Interviewer: How does a small protein grip a site where exposed strand backbone and greasy side chains lie among charged groups? Our target is a META domain-containing protein from Aliagarivorans, and the binder is an 81-residue minibinder.

Target sequence: MSNIARFLSISAAFLLGACASTQDSHADLDSSRWYMTGEHYRIADIALPAFTLEKQGDDYKIAGTTGCNEFFASAAVSGDKLTVTTPLAMTRKACGEMSYQIELEFTQALEEGLTLVDGQWQLSNGAVMARVPSSN

Starting binder: QSLEDRFKNLPEKMRKFMESFLEEAEKYLKGLPEEKREAYAKSFAAMLESYADNGGGFSDDFFDFDFDPDNFEDYFYFRNQ

The predicted pose of the binder on its target:
Amino acid sequence: MSNIARFLSISAAFLLGACASTQDSHADLDSSRWYMTGEHYRIADIALPAFTLEKQGDDYKIAGTTGCNEFFASAAVSGDKLTVTTPLAMTRKACGEMSYQIELEFTQALEEGLTLVDGQWQLSNGAVMARVPSSN
Amino acid sequence: QSLEDRFKNLPEKMRKFMESFLEEAEKYLKGLPEEKREAYAKSFAAMLESYADNGGGFSDDFFDFDFDPDNFEDYFYFRNQ
Repeated sequence: MSNIARFLSISAAFLLGACASTQDSHADLDSSRWYMTGEHYRIADIALPAFTLEKQGDDYKIAGTTGCNEFFASAAVSGDKLTVTTPLAMTRKACGEMSYQIELEFTQALEEGLTLVDGQWQLSNGAVMARVPSSN
Repeated sequence: QSLEDRFKNLPEKMRKFMESFLEEAEKYLKGLPEEKREAYAKSFAAMLESYADNGGGFSDDFFDFDFDPDNFEDYFYFRNQ
């Protein structure tokens, strides 16, 4: 049995078990993709943060990039607030100075929570995450 | 498609990385206080699913590193809240 199969067998309680039973109005966030707009930092040719939300039972998987490193966690949405509910797991790539600054501010804002305003996530530092339009 | 099936279809370099990662993640989780294990495991699971779905993460240079599984913490960390 491969290490992957062993891990999945051991960790079944850790991964998922959820039957998708949608009874709430947050179905429009499932499989949603979000990107930071360029108005806050106004820097050409620098990758900006982006993430996806995937519904998993009552919670969401949040995964994305800070523009430099990748990050992964669980999140909850309550009212207009998105909060990460587990520690951010992150890659440890070396960043350029500005990318590192953006990464620090973005991850700090994630941990403080994002607020949904007019269909966009507002970060505590003033930056905005816009939705990538879905097909259909 | 099950998570196991998605892992079987990964490129060999990515699959070997994920196998080494899973072994070290299990050791890391067993070293945590029991009350923290579920939260950290959920973050690991989010990472695993994302790599299985994206075939190597969000960056196409992710596997340019000379990954050494004996030094897992050189490549990944958790931000504490």

Designer: It has to cover nonpolar surface without stranding polar groups away from water. Initially, the binder's third helix lies across the target's Lys61, Phe72 and Thr86, while its tail pairs with the target backbone from Leu88 to Arg92. Every structure and outcome here is a prediction, with no measured affinity behind it. Each mutant is compared with the template, the best binder up to that point.

Interviewer: What is the predicted effect on binding of leucine in place of Phe7 and aspartate in place of Ser59?

Designer: Negligible. Position 7 stays off the target. Ser59 hydrogen bonds to the target's Glu70 through backbone, whereas aspartate forms a salt bridge with its Lys93, apparently an even exchange. The template stays.

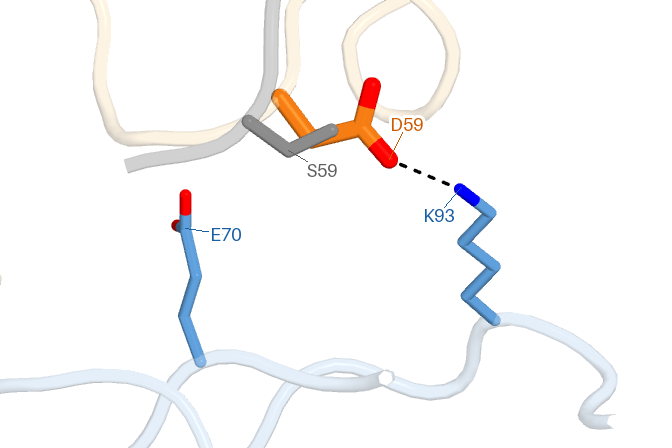
Aspartate in place of Ser59 near the target's Glu70 and Lys93, with the old side chain gray, the new one orange and target residues blue. These views use one predicted model apiece and draw its polar contacts as dashes; the text goes by what most predictions agree on, which may be fewer bonds.

Interviewer: Is the complex favoured or disfavoured by proline in place of Ala41?

Designer: Strongly disfavoured, with no reliable binding mode predicted. Ala41 has no lasting target contact, but it sits in the third helix. Proline lacks a backbone amide hydrogen and probably distorts that helix.

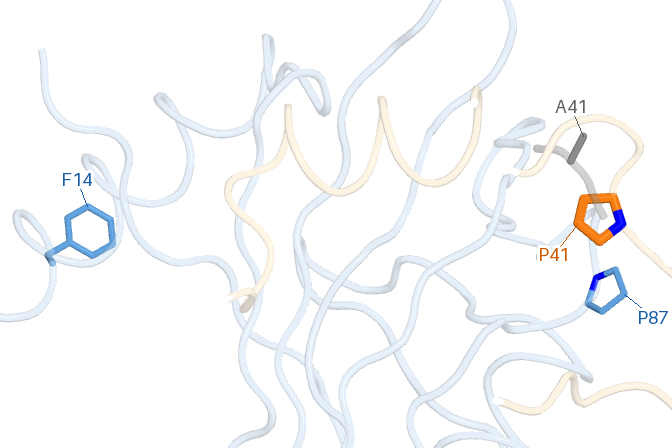
Proline in place of Ala41, with the target's Phe14 and Pro87.

Interviewer: Are lysine in place of Glu4, histidine in place of Tyr51 and tyrosine in place of Phe65 predicted to make a weaker binder?

Designer: Not weaker, just about equivalent in the prediction, so none is kept. Like tyrosine, His51 rests on the target's Phe72 and hydrogen bonds to its Glu70. Lys4 stays clear, and Tyr65 only grazes the target's Lys93. The binder's Asp53 salt bridge and Phe58 backbone bond disappear with little net effect.

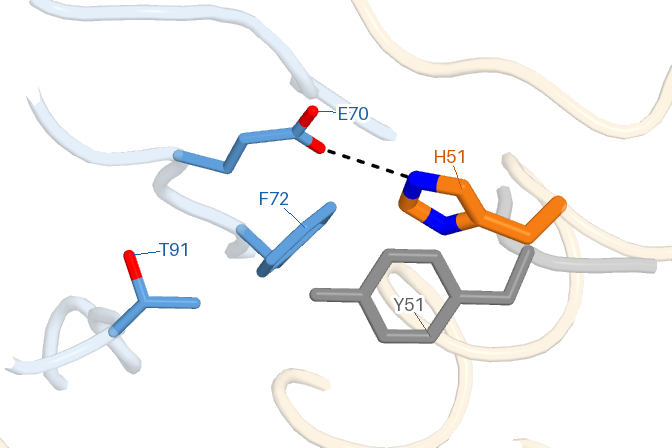
Histidine in place of Tyr51, with the target's Glu70, Phe72 and Thr91.

Interviewer: Would valine in place of Ser43, tyrosine in place of Phe65 and aspartate in place of Glu73 be expected to raise or lower binding?

Designer: They are predicted to lower it sharply; the model cannot place this mutant with confidence. Ser43 hydrogen bonds to the target's Thr86 and Pro87 backbone, and valine has no hydroxyl to offer. That is my suspect, since Tyr65 was tolerated earlier and Glu73 binds through backbone, but the swaps are not separated.

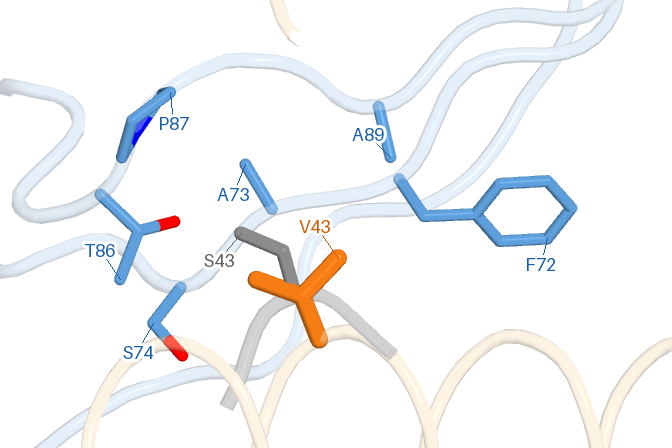
Valine in place of Ser43, with the target's Phe72, Thr86, Pro87 and Ala89.

Interviewer: If built, would a mutant with isoleucine in place of Leu22 and valine in place of Ala46 be expected to beat the template?

Designer: Most likely, yes, and it becomes the template. Valine meets the same target residues as alanine, Lys61, Phe72 and Ala73, and plausibly fills the space better, despite lost contacts at the binder's Glu49, Asp53 and Phe62. Ile22, in the second helix, is off the interface but could contribute through the fold.

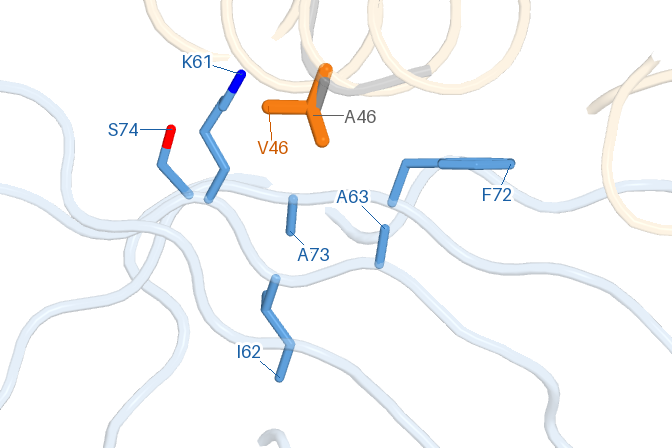
Valine in place of Ala46, with the target's Lys61, Phe72 and Ala73.

Interviewer: What is the forecast for tyrosine in place of Phe58, leucine in place of Phe76 and histidine in place of Phe78?

Designer: Decline. Tyr58, in a loop, shifts from the target's Phe72 toward its Ala63 and Gly64. In the binder's strand, Phe76 covered the target's Thr91, and Phe78 its Pro87 and Ala89; their replacements only skim the surface. Backbone bonds to the target's Leu88 and Arg92 also go, suggesting that the rings help seat the strand.

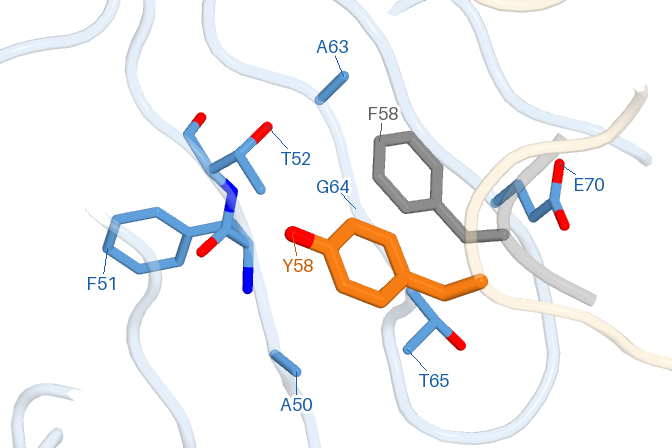
Tyrosine in place of Phe58, old binder overlaid on the new pose, with the target's Ala63, Gly64 and Glu70.

Interviewer: Does proline in place of Asn80 favour or disfavour the complex?

Designer: Neither, by prediction, so the template stands. Both residues merely brush the target's Glu111, and this terminal loop has no helix to disrupt.

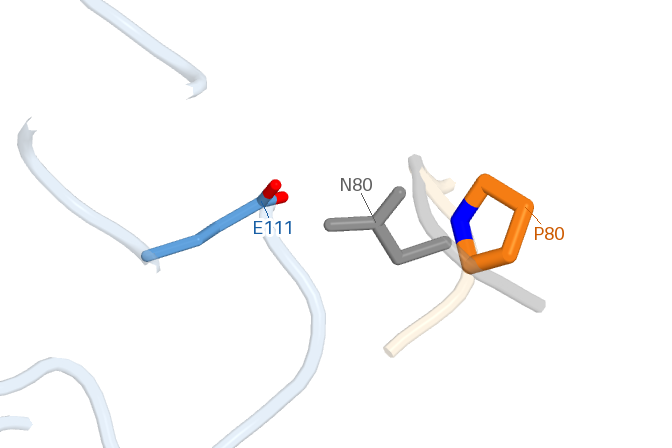
Proline in place of Asn80, with the target's Glu111.

Interviewer: Is the binder predicted to be weaker with tyrosine in place of Phe76 and lysine in place of Tyr77?

Designer: Yes, predicted to be far weaker, with no dependable pose. Tyr77 pairs with the backbone of the target's Met90 and lies against Met90 and Arg92. Lysine would remove that ring and put a positive charge near the arginine. The new hydroxyl at position 76 may share the blame.

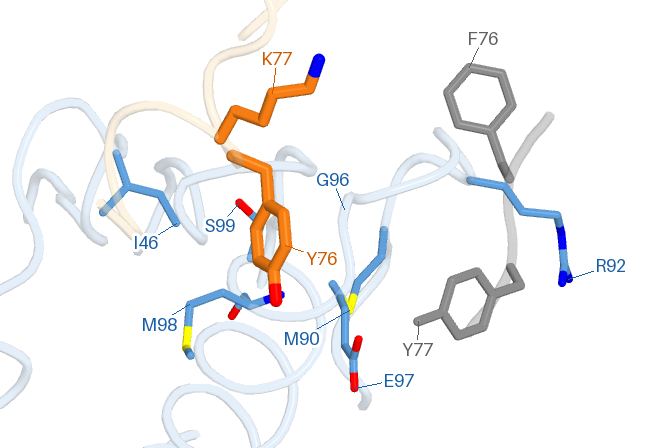
Lysine in place of Tyr77 and tyrosine in place of Phe76, overlaid on the template's pose, with the target's Met90 and Arg92.

Interviewer: Should predicted binding rise or fall with lysine in place of Glu23, glutamate in place of Lys42 and phenylalanine in place of Val46?

Designer: Fall steeply, most likely; no convincing complex emerges. Phenylalanine may be too big for valine's space against the target's Lys61, Phe72 and Ala73. But charge also reverses at Lys42, which leans on the target's Thr86, and at Glu23, off the interface, so the cause is uncertain.

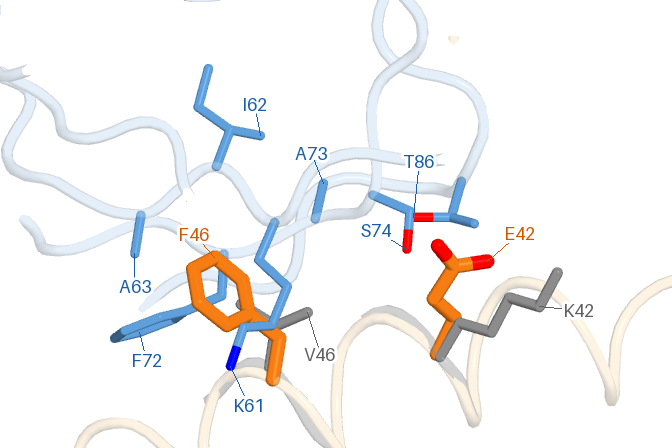
Phenylalanine in place of Val46 and glutamate in place of Lys42, overlaid on the template's pose, with the target's Lys61, Phe72 and Thr86.

Interviewer: Would threonine in place of Ser43 outdo the template?

Designer: It is predicted to, yes, and it is carried forward. Threonine keeps the hydrogen bonds to the target's Thr86 and Pro87 backbone and adds contact with its Ala89, presumably through the extra methyl. Valine has a similar shape, so the comparison hints that the hydroxyl matters. The binder's Glu26 also gains contact with the target's Ile10.

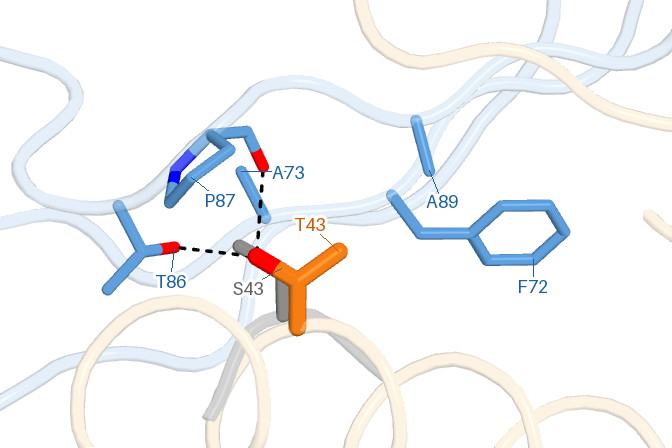
Threonine in place of Ser43, old binder overlaid on the new pose, with the target's Thr86, Pro87 and Ala89.

Interviewer: Briefly, what is predicted for arginine in place of Met47?

Designer: A severe decline, without a trustworthy pose. Methionine nestles against the target's Phe72 and Ala89, and arginine would probably bury a bulky charge in that nonpolar patch.

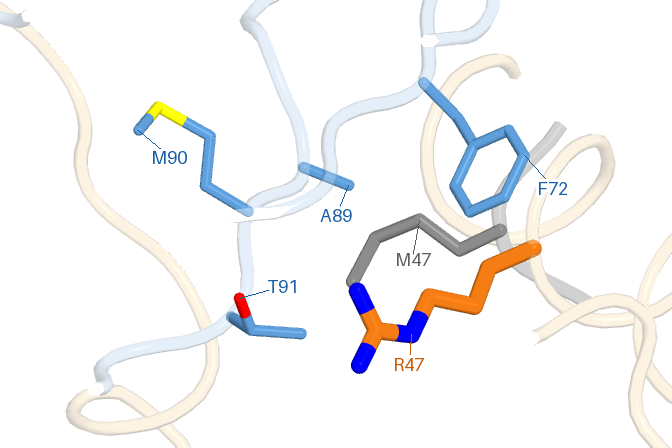
Arginine in place of Met47, with the target's Phe72, Ala89, Met90 and Thr91.

Interviewer: How does complex formation respond to alanine in place of Thr43, asparagine in place of Val46 and alanine in place of Ser50?

Designer: It is predicted to be heavily disfavoured, and the docking becomes uncertain. Ala43 cannot make threonine's side-chain hydrogen bonds, Asn46 brings a polar amide to a packing site, and Ala50 offers less to the target's Phe72. Any of these could contribute.

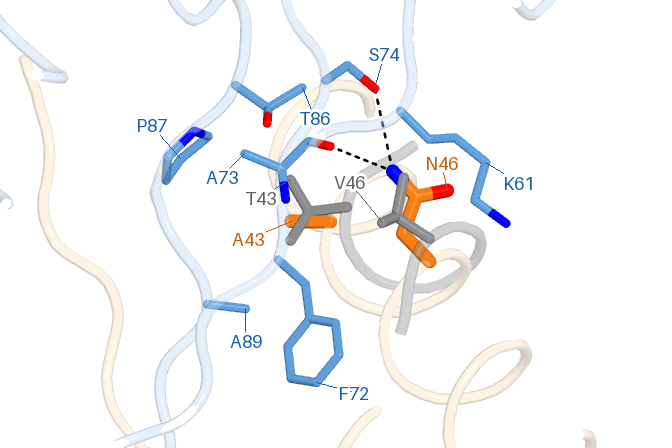
Asparagine in place of Val46 and alanine in place of Thr43, with the target's Phe72, Thr86 and Pro87.

Interviewer: Are methionine in place of Phe44 and valine in place of Phe78 expected to weaken the binder?

Designer: Yes, the prediction is a weaker binder. Phe78 spans the target's Pro87 and Ala89, whereas valine reaches only Pro87. The binder's Met47 also leaves Ala89, and its Arg79 loses a hydrogen bond to the target's Thr107. Position 44 stays off the target, though methionine might alter the binder's own packing.

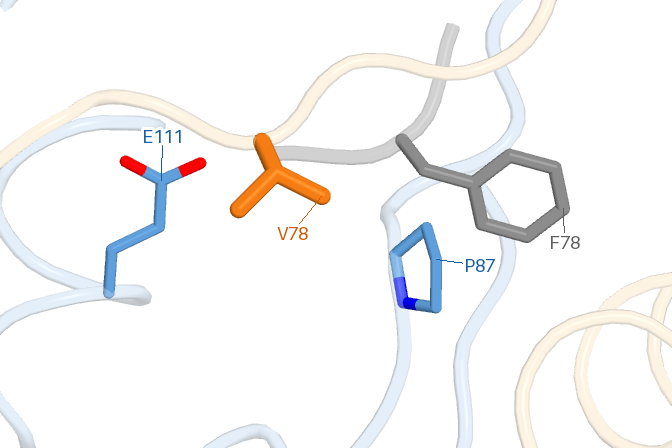
Valine in place of Phe78, old binder overlaid on the new pose, with the target's Pro87 and Glu111.

Interviewer: Are threonine in place of Ser50, phenylalanine in place of Tyr51 and proline in place of Phe58 predicted to raise or lower binding?

Designer: Raise it, by prediction, and this becomes the template. Thr50 and Phe51 remain on the target's Phe72, while Pro58 settles against its Thr91, where Phe58 had only grazed its Glu70. Hydrogen bonds to Glu70 from the binder's positions 51 and 59 vanish. Better nonpolar packing or a stiffer loop may outweigh them, but no swap earns sole credit.

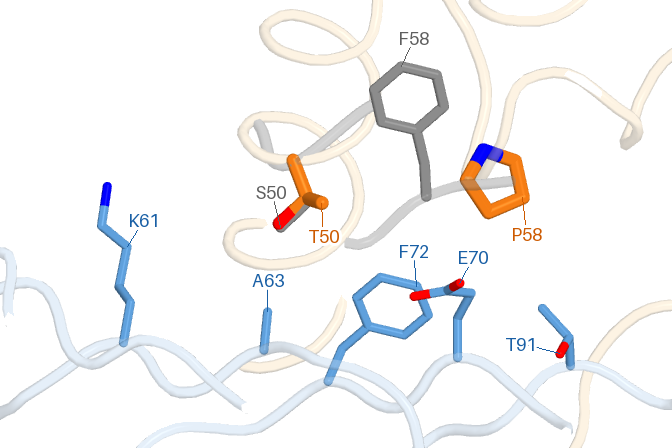
Proline in place of Phe58 and threonine in place of Ser50, with the target's Glu70, Phe72 and Thr91.

Interviewer: Could tyrosine in place of Phe76, on its own, beat the template?

Designer: Probably not; it is predicted to fall short. The ring still covers the target's Thr91, and the binder's Ser59 even regains a bond to the target's Glu70, so the contacts don't explain the loss. Perhaps the hydroxyl is costly to shield from water.

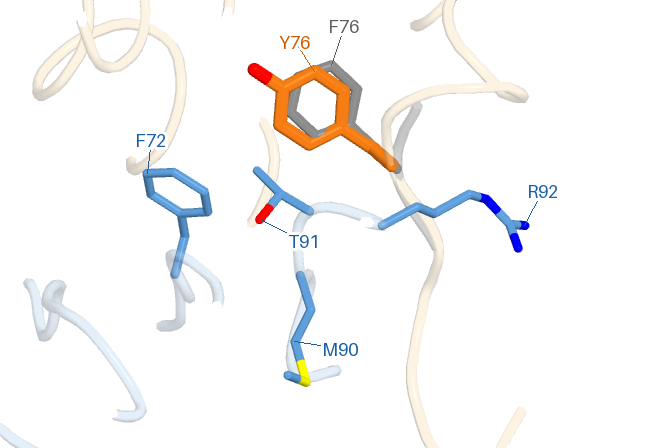
Tyrosine in place of Phe76, with the target's Phe72, Met90, Thr91 and Arg92.

Interviewer: What do you expect from isoleucine in place of Met47 and isoleucine in place of Leu48?

Designer: Decline. Ile47 keeps the target's Phe72 but misses its Ala89, perhaps lacking methionine's flexible reach. The binder's Phe51 also leaves Phe72 as its Pro58 and Phe76 move in. Position 48 has no steady target contact, though an indirect effect is possible.

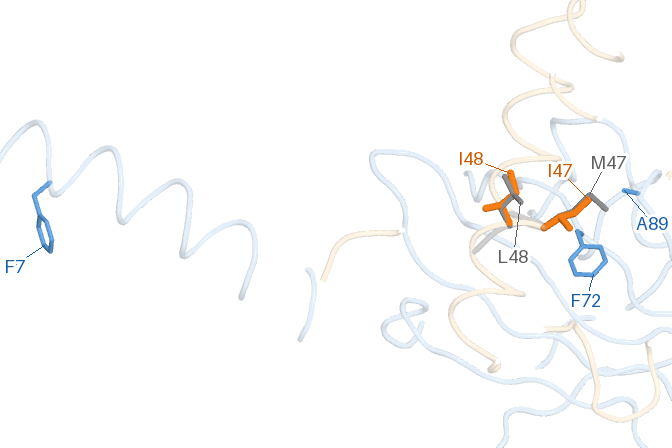
Isoleucine in place of Met47 and of Leu48, with the target's Phe7, Phe72 and Ala89.

Interviewer: Is the complex favoured or disfavoured by lysine in place of Ala45?

Designer: Neither, in the prediction, so alanine stays. It makes no steady contact, and lysine only brushes the target's Gln56, probably leaving its charge in water.

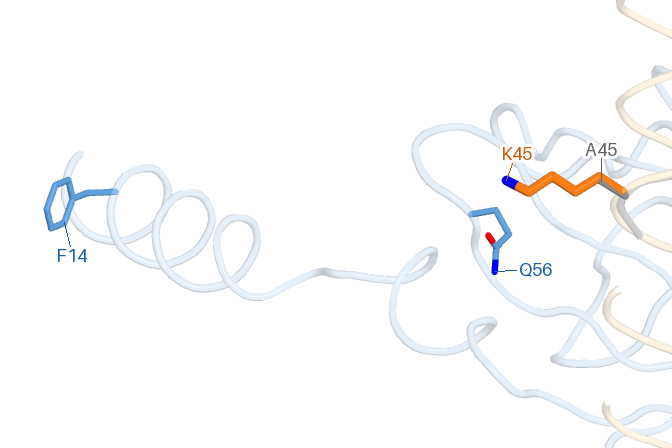
Lysine in place of Ala45, with the target's Phe14 and Gln56.

Interviewer: Is tyrosine in place of the binder's Phe7 expected to make it weaker?

Designer: Not weaker, just predicted to be equivalent, and it is not kept. This first-helix position gains contact with the target's Ile4, while the binder's Asp61 loses its salt bridge to the target's Lys93. The changes may cancel, or both may be minor.

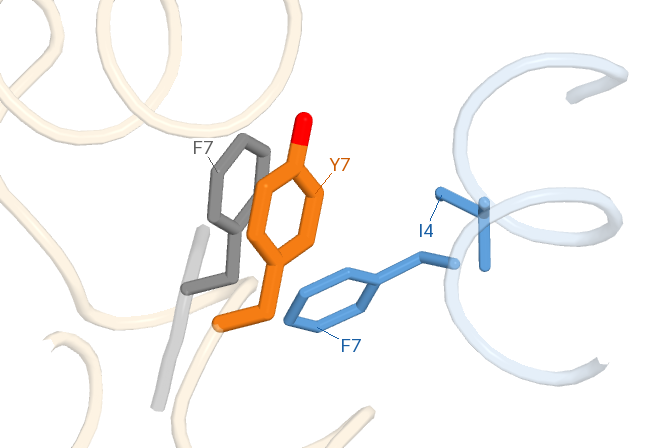
Tyrosine in place of the binder's Phe7, with the target's Ile4 and Phe7.

Interviewer: Would valine in place of Thr50 and proline in place of Arg79 be expected to raise or lower binding?

Designer: Neither; predicted binding is about the same, so the template holds. Val50 still sits on the target's Phe72. Proline gives up arginine's bonds to the target's Leu88 backbone, Thr107 and Glu111, but lies against its Leu88 and Met90. New packing by the binder's Phe78 and Asn80 may help compensate.

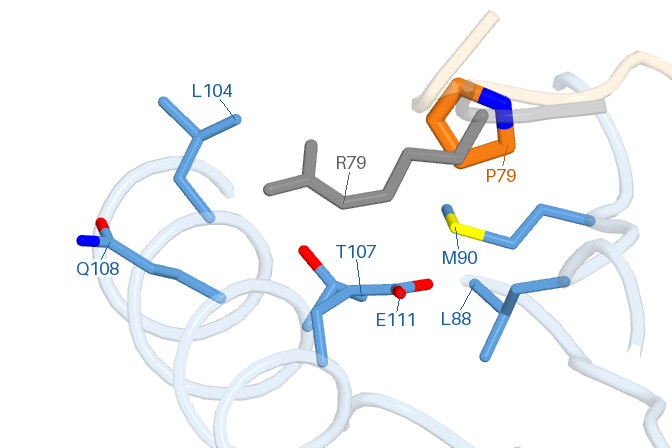
Proline in place of Arg79, with the target's Leu88, Met90, Thr107 and Glu111.

Interviewer: Which design comes out best overall?

Designer: The one carrying Ile22, Thr43, Val46, Thr50, Phe51 and Pro58. It is predicted to bind far better than the start, with a confidently modelled interface.

Final binder: QSLEDRFKNLPEKMRKFMESFIEEAEKYLKGLPEEKREAYAKTFAVMLETFADNGGGPSDDFFDFDFDPDNFEDYFYFRNQ

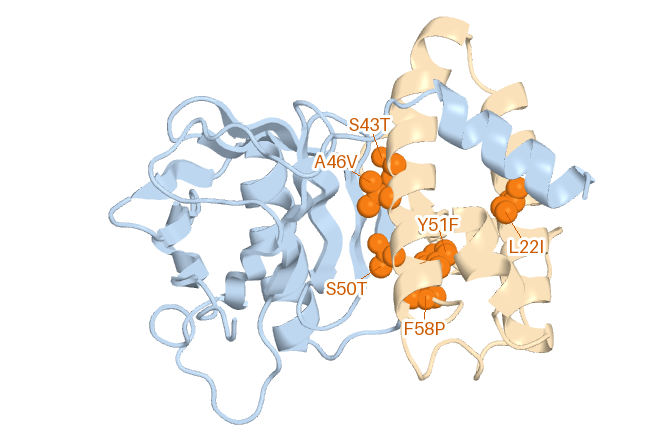
The final complex, with the target pale blue, the binder pale orange and side chains that differ from the start as orange spheres.

Interviewer: What does this target want from a binder?

Designer: The predictions favour a helix that packs around the target's Phe72, beside a strand paired with its backbone from Leu88 to Arg92. On the helix, they prefer a small hydroxyl-bearing residue at 43, ideally threonine, a compact nonpolar one such as valine at 46, and flexible methionine at 47. Threonine or valine at 50 and phenylalanine at 51 suit the same patch, in combination with proline at loop position 58. The strand does best with Phe76, Tyr77 and Phe78.

They argue against proline within the third helix, arginine at 47 and tyrosine at 76. Less certainly, because those swaps came in groups, avoid losing the hydroxyl at 43, putting bulky or polar groups at 46, or shrinking the strand's rings. Salt bridges at the rim appear more negotiable than the packing at the centre.